# Substitutions at a nanobody interface with a bacterial glycosyltransferase

The target is N-acetylglucosaminyldiphosphoundecaprenol N-acetyl-beta-D-mannosaminyltransferase from Murimonas intestini: MSGKIDVLGVKIDNVTAQEAMEAAKEFLKTDTLSSVGTINGSVLLEAGQDEEYRHKIENLDLCVVTDRAVLDAAGITDAERRLEIEDNWFLISFLEYVAESGYSVTLLCGKKSDKPTFAGYISKHYPEMKLAGIFAAEDATQDDDSLVNLINGAGADVLVAAMRRPEQEEFLYANRQKLNAKLWLGIGDGIKGKNKSDGKSNFFEKLIEKTLFKRKVLKYQNEKGDK

The starting binder is a 123-residue nanobody: QVQLQESGGGLVQAGGSLRLSCAASGRTSSIFSMGWFRQAPGKEREFVTAIRIISGITNYADSVKGRFTISRDNAKNTAYLQMNSLKPEDTAVYYCAGGERPRGTGPEDYDYWGQGTQVTVSS

Predicted structure:
């Protein structure tokens, strides 16, 4: 439980996927909003150079490391920890749990164009998930209150945010007291958004599933046979 | 690198109960899902039940729903299969299975297998 580590001057939780899942289940039992955020190397680099952002990261109720670079920087070499991070065990287990347990979920992303790809990913992998809403930061009309009203109008138990950083944490920090949900999960939108063509339909597959496809059935590409 | 050992099989009368255990050893943190399959003589290995270690979500084959319960002792890395209201059709070798993958219910989705324990239900 008290597994705080200091990486690049930023204090974050050091929890296994199972510990994180147990904490998330407890958060879902309360009526006040609890915040969970994923932590990768670029988050730590930015938070190490920006005191305001560091404060927002350290104010999360739970940090979940999702990047081997963070474990490496902390000197943590456990093969088991690396495996669960490579296969993203916490996030996949959390989404599965909320889908199977009947919690309602609102998806948040940064761009309007990400809405159908995020919804498509969820419908493919978690078809029983109760989606209450899908909104983008671009849906806001110039202030946070319009997005907060959309979120609260949908009335979900869980908010899953895949938005640019630091804007993701800035939105949470500014609006935490106004948001009507039990759990916020912020996963970010990947590295940068300016990467070439990364807005493709498989973006959320890469962001969330990571390496799942390395287990797929052998078939082949060996030869373009007439079979 | 992961070893699975079943125990608890045996002979039981129809209507009776039996509890199977599967103890995992070795690199048990690489197991995402544990489950049970069974194989009757002359038949293919079929899915019975599985539990996701992290989420706790369980799945059951239709033929055993309401009669069988899978559970896990996290501290002991052991899965249990409580089998109630047993029928002669439940007679099979029961195999514990463990998988590193986040999902799947077929034998091909599981990476580690026990040697099996015989369950025989007499009428």
């Amino acid at each position: 439980m008290s597994g705080k580590i200091d990486v690049l001057g930023v204090k974050i939780d050091n929890v296994t996927a199972q510990e994180a899942m147990e904490a998330a289940k407890e958060f879902l039992k309360t009526d006040t909003l609890s915040s969970v955020g994923t932590i990768n190397g670029s988050v730590l680099l930015e938070a190490g150079q920006d005191e305001e952002y560091r404060h927002k990261i350290e104010n999360l109720d739970l940090c979940v490391v999702t990047d081997r670079a963070v474990l490496d920087a902390a000197g943590i070499t456990d093969a088991e920890r690396r495996l669960e991070i490579e296969d993203n065990w916490f996030l996949i287990s959390f989404l599965e749990y909320v889908a199977e347990s009947g919690y309602s979920v609102t998806l948040l992303c940064g761009k309007k164009s990400d809405k159908p790809t995020f919804a498509g990913y969820i419908s493919k992998h978690y078809p029983e998930m109760k989606l209450a809403g899908i909104f983008a930061a671009e849906d806001a009309t110039q202030d946070d209150d319009s997005l907060v009203n959309l979120i609260n109008g949908a009335g979900a138990d869980v908010l899953v945010a895949a938005m640019r950083r630091p804007e993701q944490e800035e939105f949470l920090y500014a609006n935490r007291q106004k948001l009507n949900a039990k759990l916020w999960l912020g996963i970010g939108d990947g590295i940068k958004g300016k990467n070439k063509s990364d807005g493709k339909s498989n973006f959320f597959e890469k962001l969330i599933e990571k390496t799942l496809f390395k287990r797929k059935v052998l078939k082949y590409q060996n030869e373009k046979g007439d079979k | 690198q992961v070893q699975l050992q079943e125990s608890g099989g045996g002979l039981v009368q129809a209507g009776g109960s039996l509890r199977l255990s599967c103890a995992a050893s070795g690199r048990t943190s690489s197991i995402f899902s544990m489950g049970w399959f069974r194989q009757a003589p002359g038949k293919e290995r079929e899915f019975v039940t599985a539990i996701r270690i992290i989420s706790g979500i369980t799945n059951y084959a239709d033929s055993v729903k309401g009669r069988f319960t899978i559970s896990r002792d996290n501290a002991k890395n052991t899965a249990y299969l409580q089998m109630n209201s047993l029928k002669p059709e439940d007679t099979a070798v029961y195999y514990c299975a463990g998988g590193e993958r986040p999902r799947g219910t077929g034998p091909e989705d599981y990476d580690y297998w026990g040697q099996g324990t015989q369950v025989t239900v007499s009428s």

Numbering runs sequentially along each chain and follows no antibody scheme. The nanobody sits on a helical surface of the target. Its CDR1 loop meets target E80 and W89, while CDR2 covers a largely nonpolar patch around A17, M21 and W89 and reaches the polar K25, S93 and E96. In CDR3, binder R101 lies against the similarly charged target R215.

All structures and binding effects here are computed predictions, not measurements. Each mutant is made from and compared with the baseline, the best design so far.

## I54F

Binder I54, in CDR2, rests against target A17, Q18, M21, W89 and S93. Does the I54F mutant hold the target more tightly?

Seemingly not; its predicted grip loosens greatly, and it has no reliable pose. The rigid aromatic ring is probably too bulky for the space that isoleucine fills.

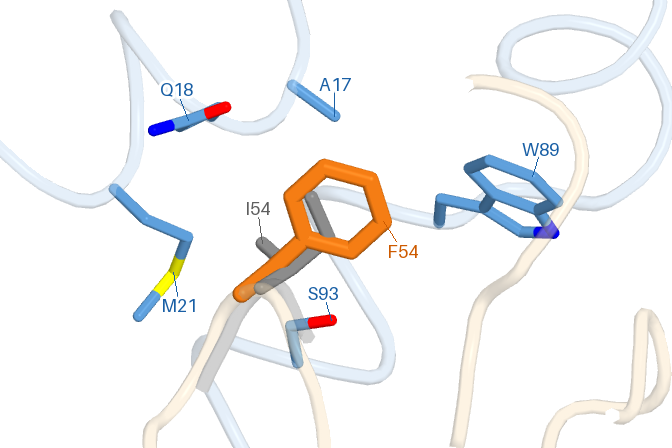
I54F beside target A17, Q18, M21, W89 and S93, with the old side chain gray, the new one orange and target residues blue. Here and below, any dashes link polar atoms that lie close in one sampled model; a bond that most other predictions lack is treated as absent in the text.

## S29T+R52N

Binder S29, in CDR1, touches target E80, and binder R52, in CDR2, forms a salt bridge with target E96. What does S29T+R52N do to the interaction?

It tightens the predicted interaction, and this mutant becomes the baseline. T29 adds a hydrogen bond to target E80, and N52 hydrogen-bonds to target S93 and E96. The pose shifts, so that E96 also gains a contact with binder I57 and a salt bridge with binder R103. The shorter asparagine may let its neighbors approach, but neither substitution can be credited alone.

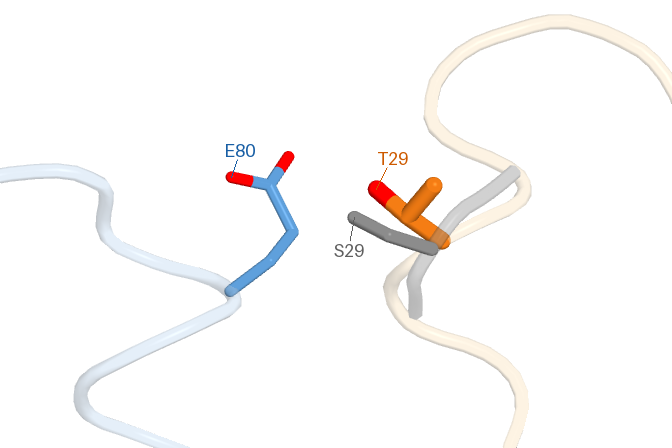
S29T beside target E80.

## S55V

Binder S55, in CDR2, touches target S93 and hydrogen-bonds to target E96, while its backbone bonds to target K25. Would ordering S55V give me a better binder than I have now?

No, a far worse one is predicted, with no dependable placement on the target. Valine has no hydroxyl to offer E96, and its branches may crowd this polar spot.

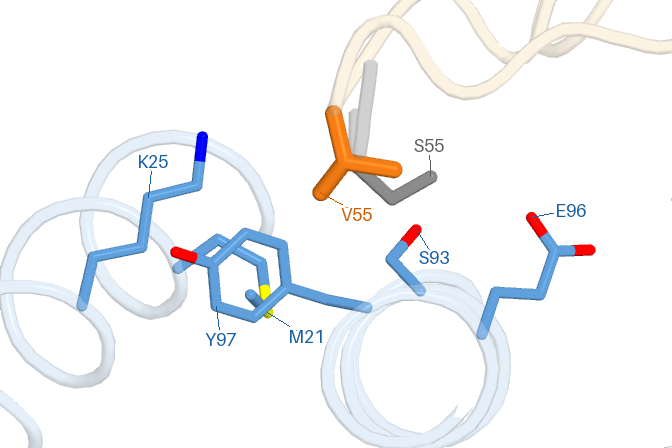
S55V among target M21, K25, S93, E96 and Y97.

## F32Y

Binder F32, in CDR1, lies against target W89. Does the F32Y mutant grip more tightly?

Apparently not; its modelled hold is much weaker and its position uncertain. Tyrosine adds only a hydroxyl, which may lack room or a hydrogen-bond partner beside the tryptophan.

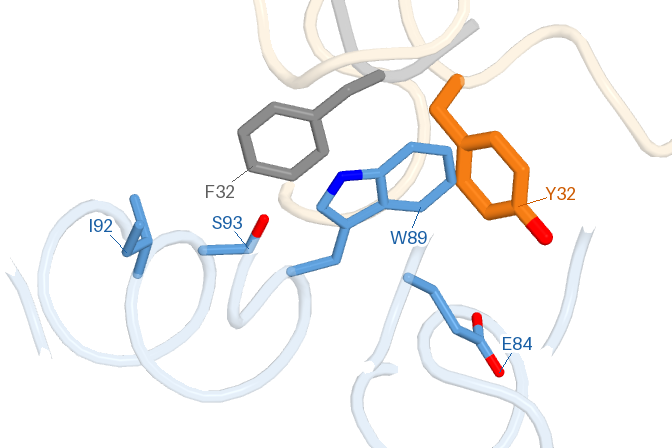
F32Y near target E84, W89, I92 and S93.

## T29N+R103D

Binder T29 hydrogen-bonds to target E80, and binder R103, in CDR3, pairs with target E96. How does T29N+R103D affect the interaction?

It sharply loosens the predicted interaction, leaving no trustworthy pose. Aspartate puts a negative charge where a positive one faced E96, so repulsion is a plausible cause, though this mutant cannot separate the two substitutions.

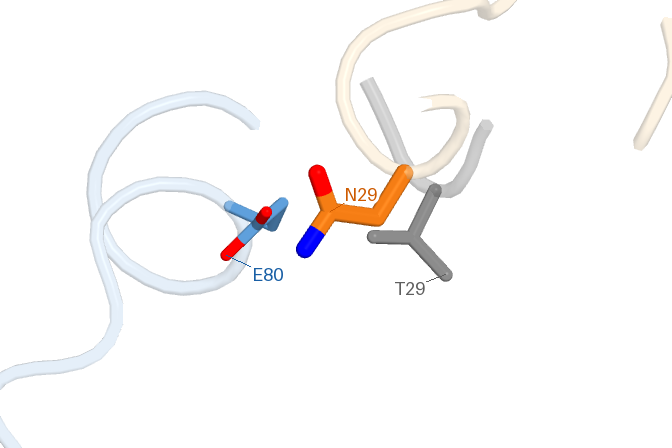
T29N beside target E80, with the mutant laid onto the earlier design's pose.

## I54L+G106R

Binder I54 covers the patch around target M21, while binder G106, in CDR3, makes no lasting contact. Would I54L+G106R be a better binder to order?

No, it is expected to be worse. L54 keeps target A17, Q18, W89 and S93 and gains a hydrogen bond from its backbone to target K25, but loses M21. R106 finds no steady partner. Leucine's different branching may fit the patch less well, although an effect of R106 cannot be excluded.

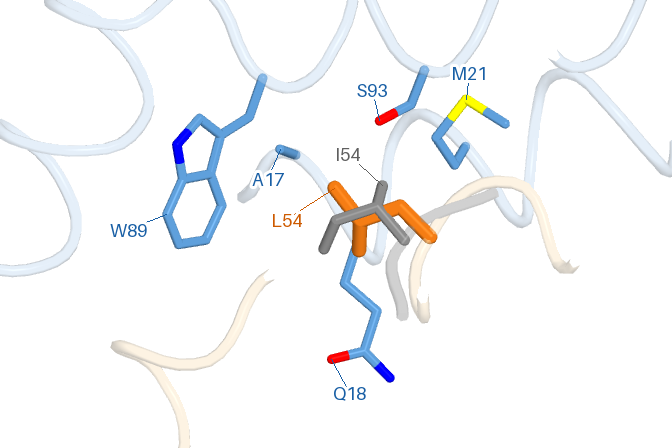
I54L with target A17, Q18, M21, W89 and S93.

## I31N

Binder I31, in CDR1, only grazes target W89. Does the I31N mutant hold on more firmly?

Seemingly not; its computed grip is far looser, and no clear pose emerges. So light a contact does not explain so large a loss. Isoleucine may help support the loop's shape.

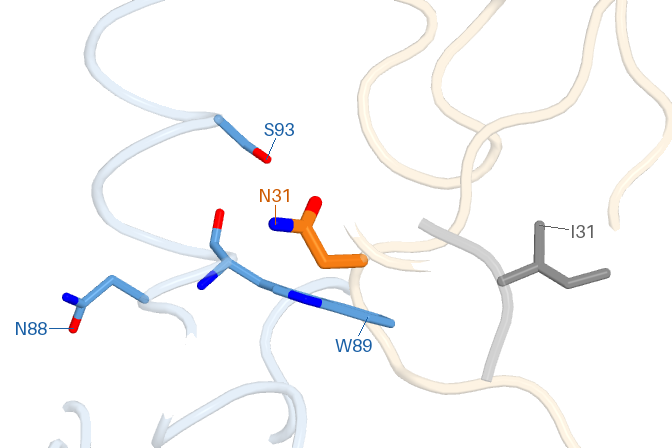
I31N near target N88, W89 and S93, with the mutant laid onto the earlier design's pose.

## S55R

Binder S55 sits against target S93, hydrogen-bonded to target K25 and E96. What does S55R do to the interaction?

It greatly loosens the modelled interaction, and the binder cannot be placed with confidence. Arginine could in principle pair with E96, but it is long and K25 is nearby. Together with S55V, this suggests that the position needs a small polar side chain.

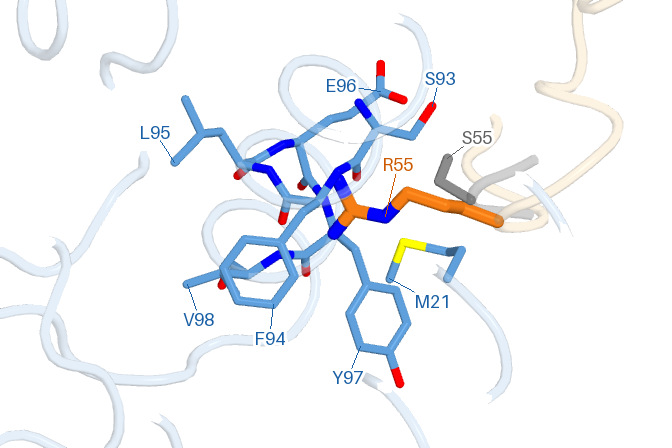
S55R near target M21, S93, E96 and Y97, with the mutant laid onto the earlier design's pose.

## G56V

Binder G56, in CDR2, brushes target K25. Would ordering G56V get me a better binder?

No, the prediction is a much worse binder without a settled pose. The faint contact offers little explanation. Glycine permits backbone angles that valine resists, so the substitution may distort the turn carrying binder I54 and S55.

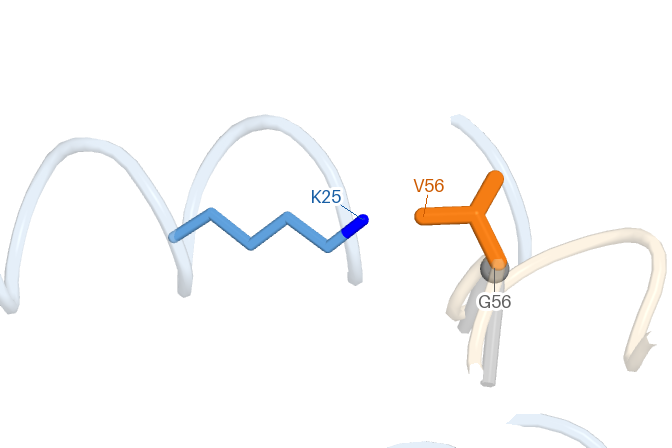
G56V beside target K25.

## F32M

The ring of binder F32 leans on target W89. Does the F32M mutant hold the target more tightly?

Seemingly yes; its predicted grip improves, and it becomes the baseline. M32 keeps W89 and also reaches target I92. Binder T29 loses its earlier hydrogen bond to target E80, though it has one to that residue's backbone. Flexible, nonpolar methionine probably follows this surface better than either aromatic ring.

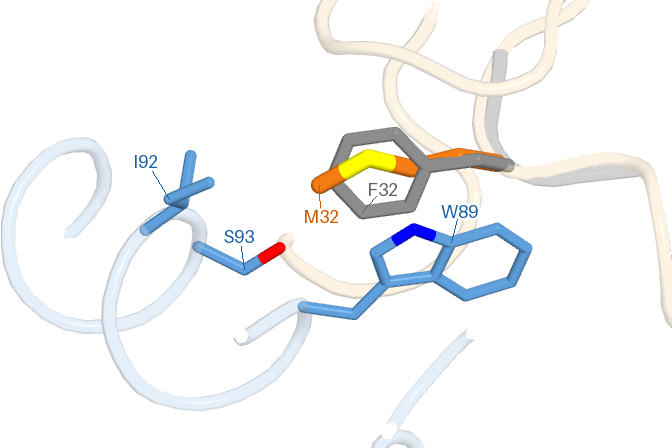
F32M with target W89, I92 and S93.

## T29N

Binder T29 now touches target E80 and hydrogen-bonds to its backbone. What does T29N alone do to the interaction?

Nothing notable; the predicted interaction holds, and the baseline keeps T29. N29 also touches and hydrogen-bonds to E80, so either polar side chain seems to serve. This points to R103D as the likelier problem in T29N+R103D, although that mutant lacks M32.

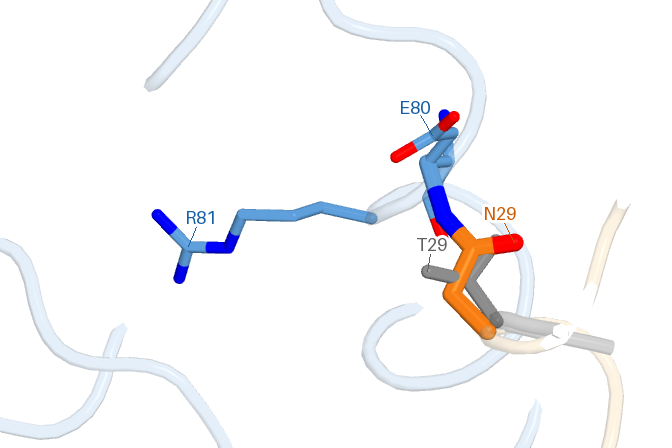
T29N beside target E80 and R81, with the old binder laid onto the new pose.

## R27G+I57R

Binder R27, in CDR1, has no stable target contact, while binder I57, in CDR2, lies across target E96, Y97 and E100. Would ordering R27G+I57R give me a better binder?

No, a far worse one is expected, with no credible pose. Despite the nearby glutamates, position 57 may need compact nonpolar packing more than positive charge. Glycine at 27 could also unsettle CDR1, so the cause remains uncertain.

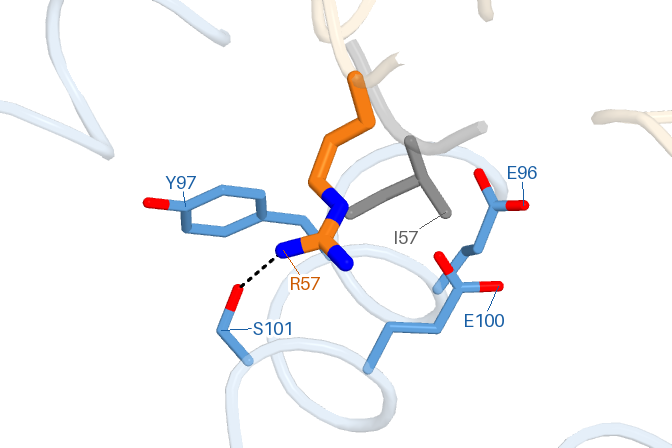
I57R near target E96, Y97, E100 and S101.

## I57V

I57V trims one carbon from the binder side chain that contacts target E96, Y97 and E100. Does this mutant grip more tightly?

Apparently not; its modelled grip loosens. V57 touches the same residues, so no lost partner explains the result. The smaller side chain probably covers them less fully.

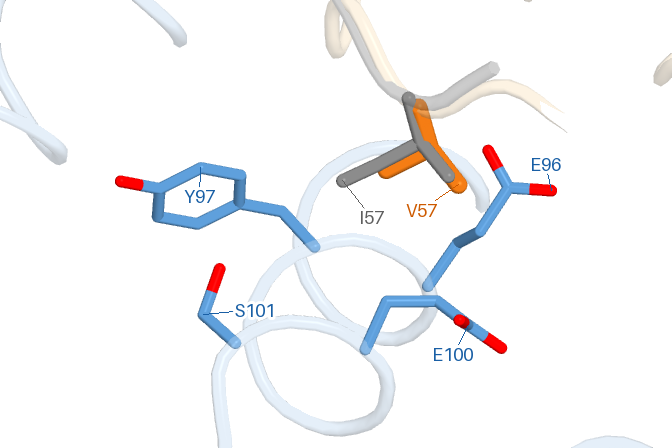
I57V near target E96, Y97, E100 and S101.

## I54D

Binder I54 nestles among target A17, Q18, M21, W89 and S93. How does I54D change the interaction?

It severely loosens the computed interaction, and the pose becomes unreliable. Burying a charge on this largely nonpolar patch would strip water from aspartate with little in return, which likely accounts for the loss.

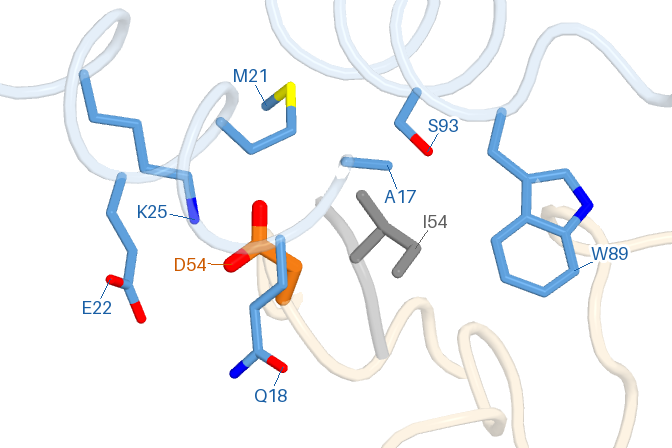
I54D among target A17, Q18, M21, E22, K25, W89 and S93.

## R27K+I54H

Binder R27 has no regular partner on the target, whereas binder I54 fills the patch by target M21 and W89. Would R27K+I54H be a better binder to order?

No, it is predicted to be much worse and has no convincing pose. R27K preserves the charge, so histidine's polar ring is the likelier cause. That reading agrees with the other changes at 54, though I54H is not tested alone.

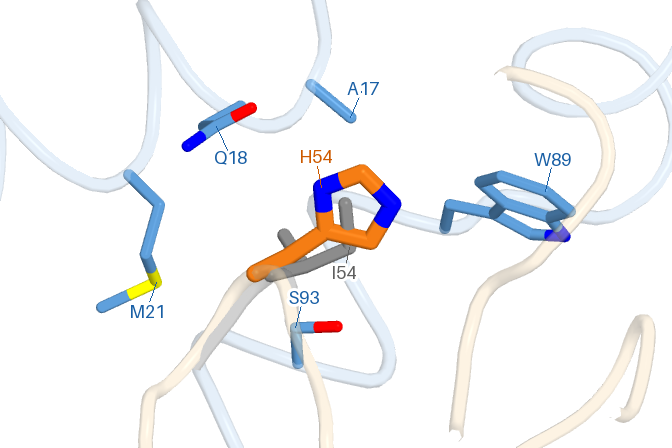
I54H near target A17, Q18, M21, W89 and S93, with the mutant laid onto the earlier design's pose.

## What this target wants

The best design carries S29T+F32M+R52N. It has a confidently modelled interface and is predicted to bind far better than the starting nanobody.

Its sequence is: QVQLQESGGGLVQAGGSLRLSCAASGRTTSIMSMGWFRQAPGKEREFVTAINIISGITNYADSVKGRFTISRDNAKNTAYLQMNSLKPEDTAVYYCAGGERPRGTGPEDYDYWGQGTQVTVSS

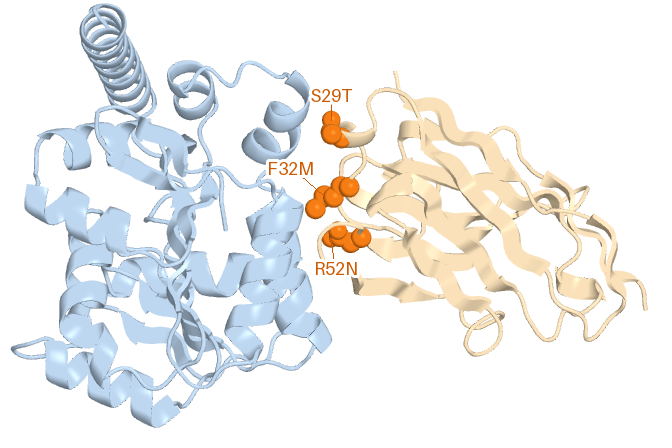
The final complex, with the target pale blue, the binder pale orange and side chains that differ from the start as orange spheres.

The predictions favor well-fitted nonpolar side chains: isoleucine at binder 54 against target A17, M21 and W89, isoleucine at 57 against target E96, Y97 and E100, and methionine at 32 against target W89 and I92. They also favor polar partners around target E96, with hydrogen bonds from binder N52 and S55 and a salt bridge from binder R103. Binder position 29 accepts threonine or asparagine. Binder N74, E100 and P102 touch target Q18, L83 and I92 respectively, but their preferences are untested.

The predictions argue against rings or negative charge at binder 54, larger side chains at 55, tyrosine at 32 and valine at 57, and probably against leucine at 54, arginine at 57 and aspartate at 103. They also favor keeping binder I31 and G56, which make only slight contact but may hold the binding loops in shape.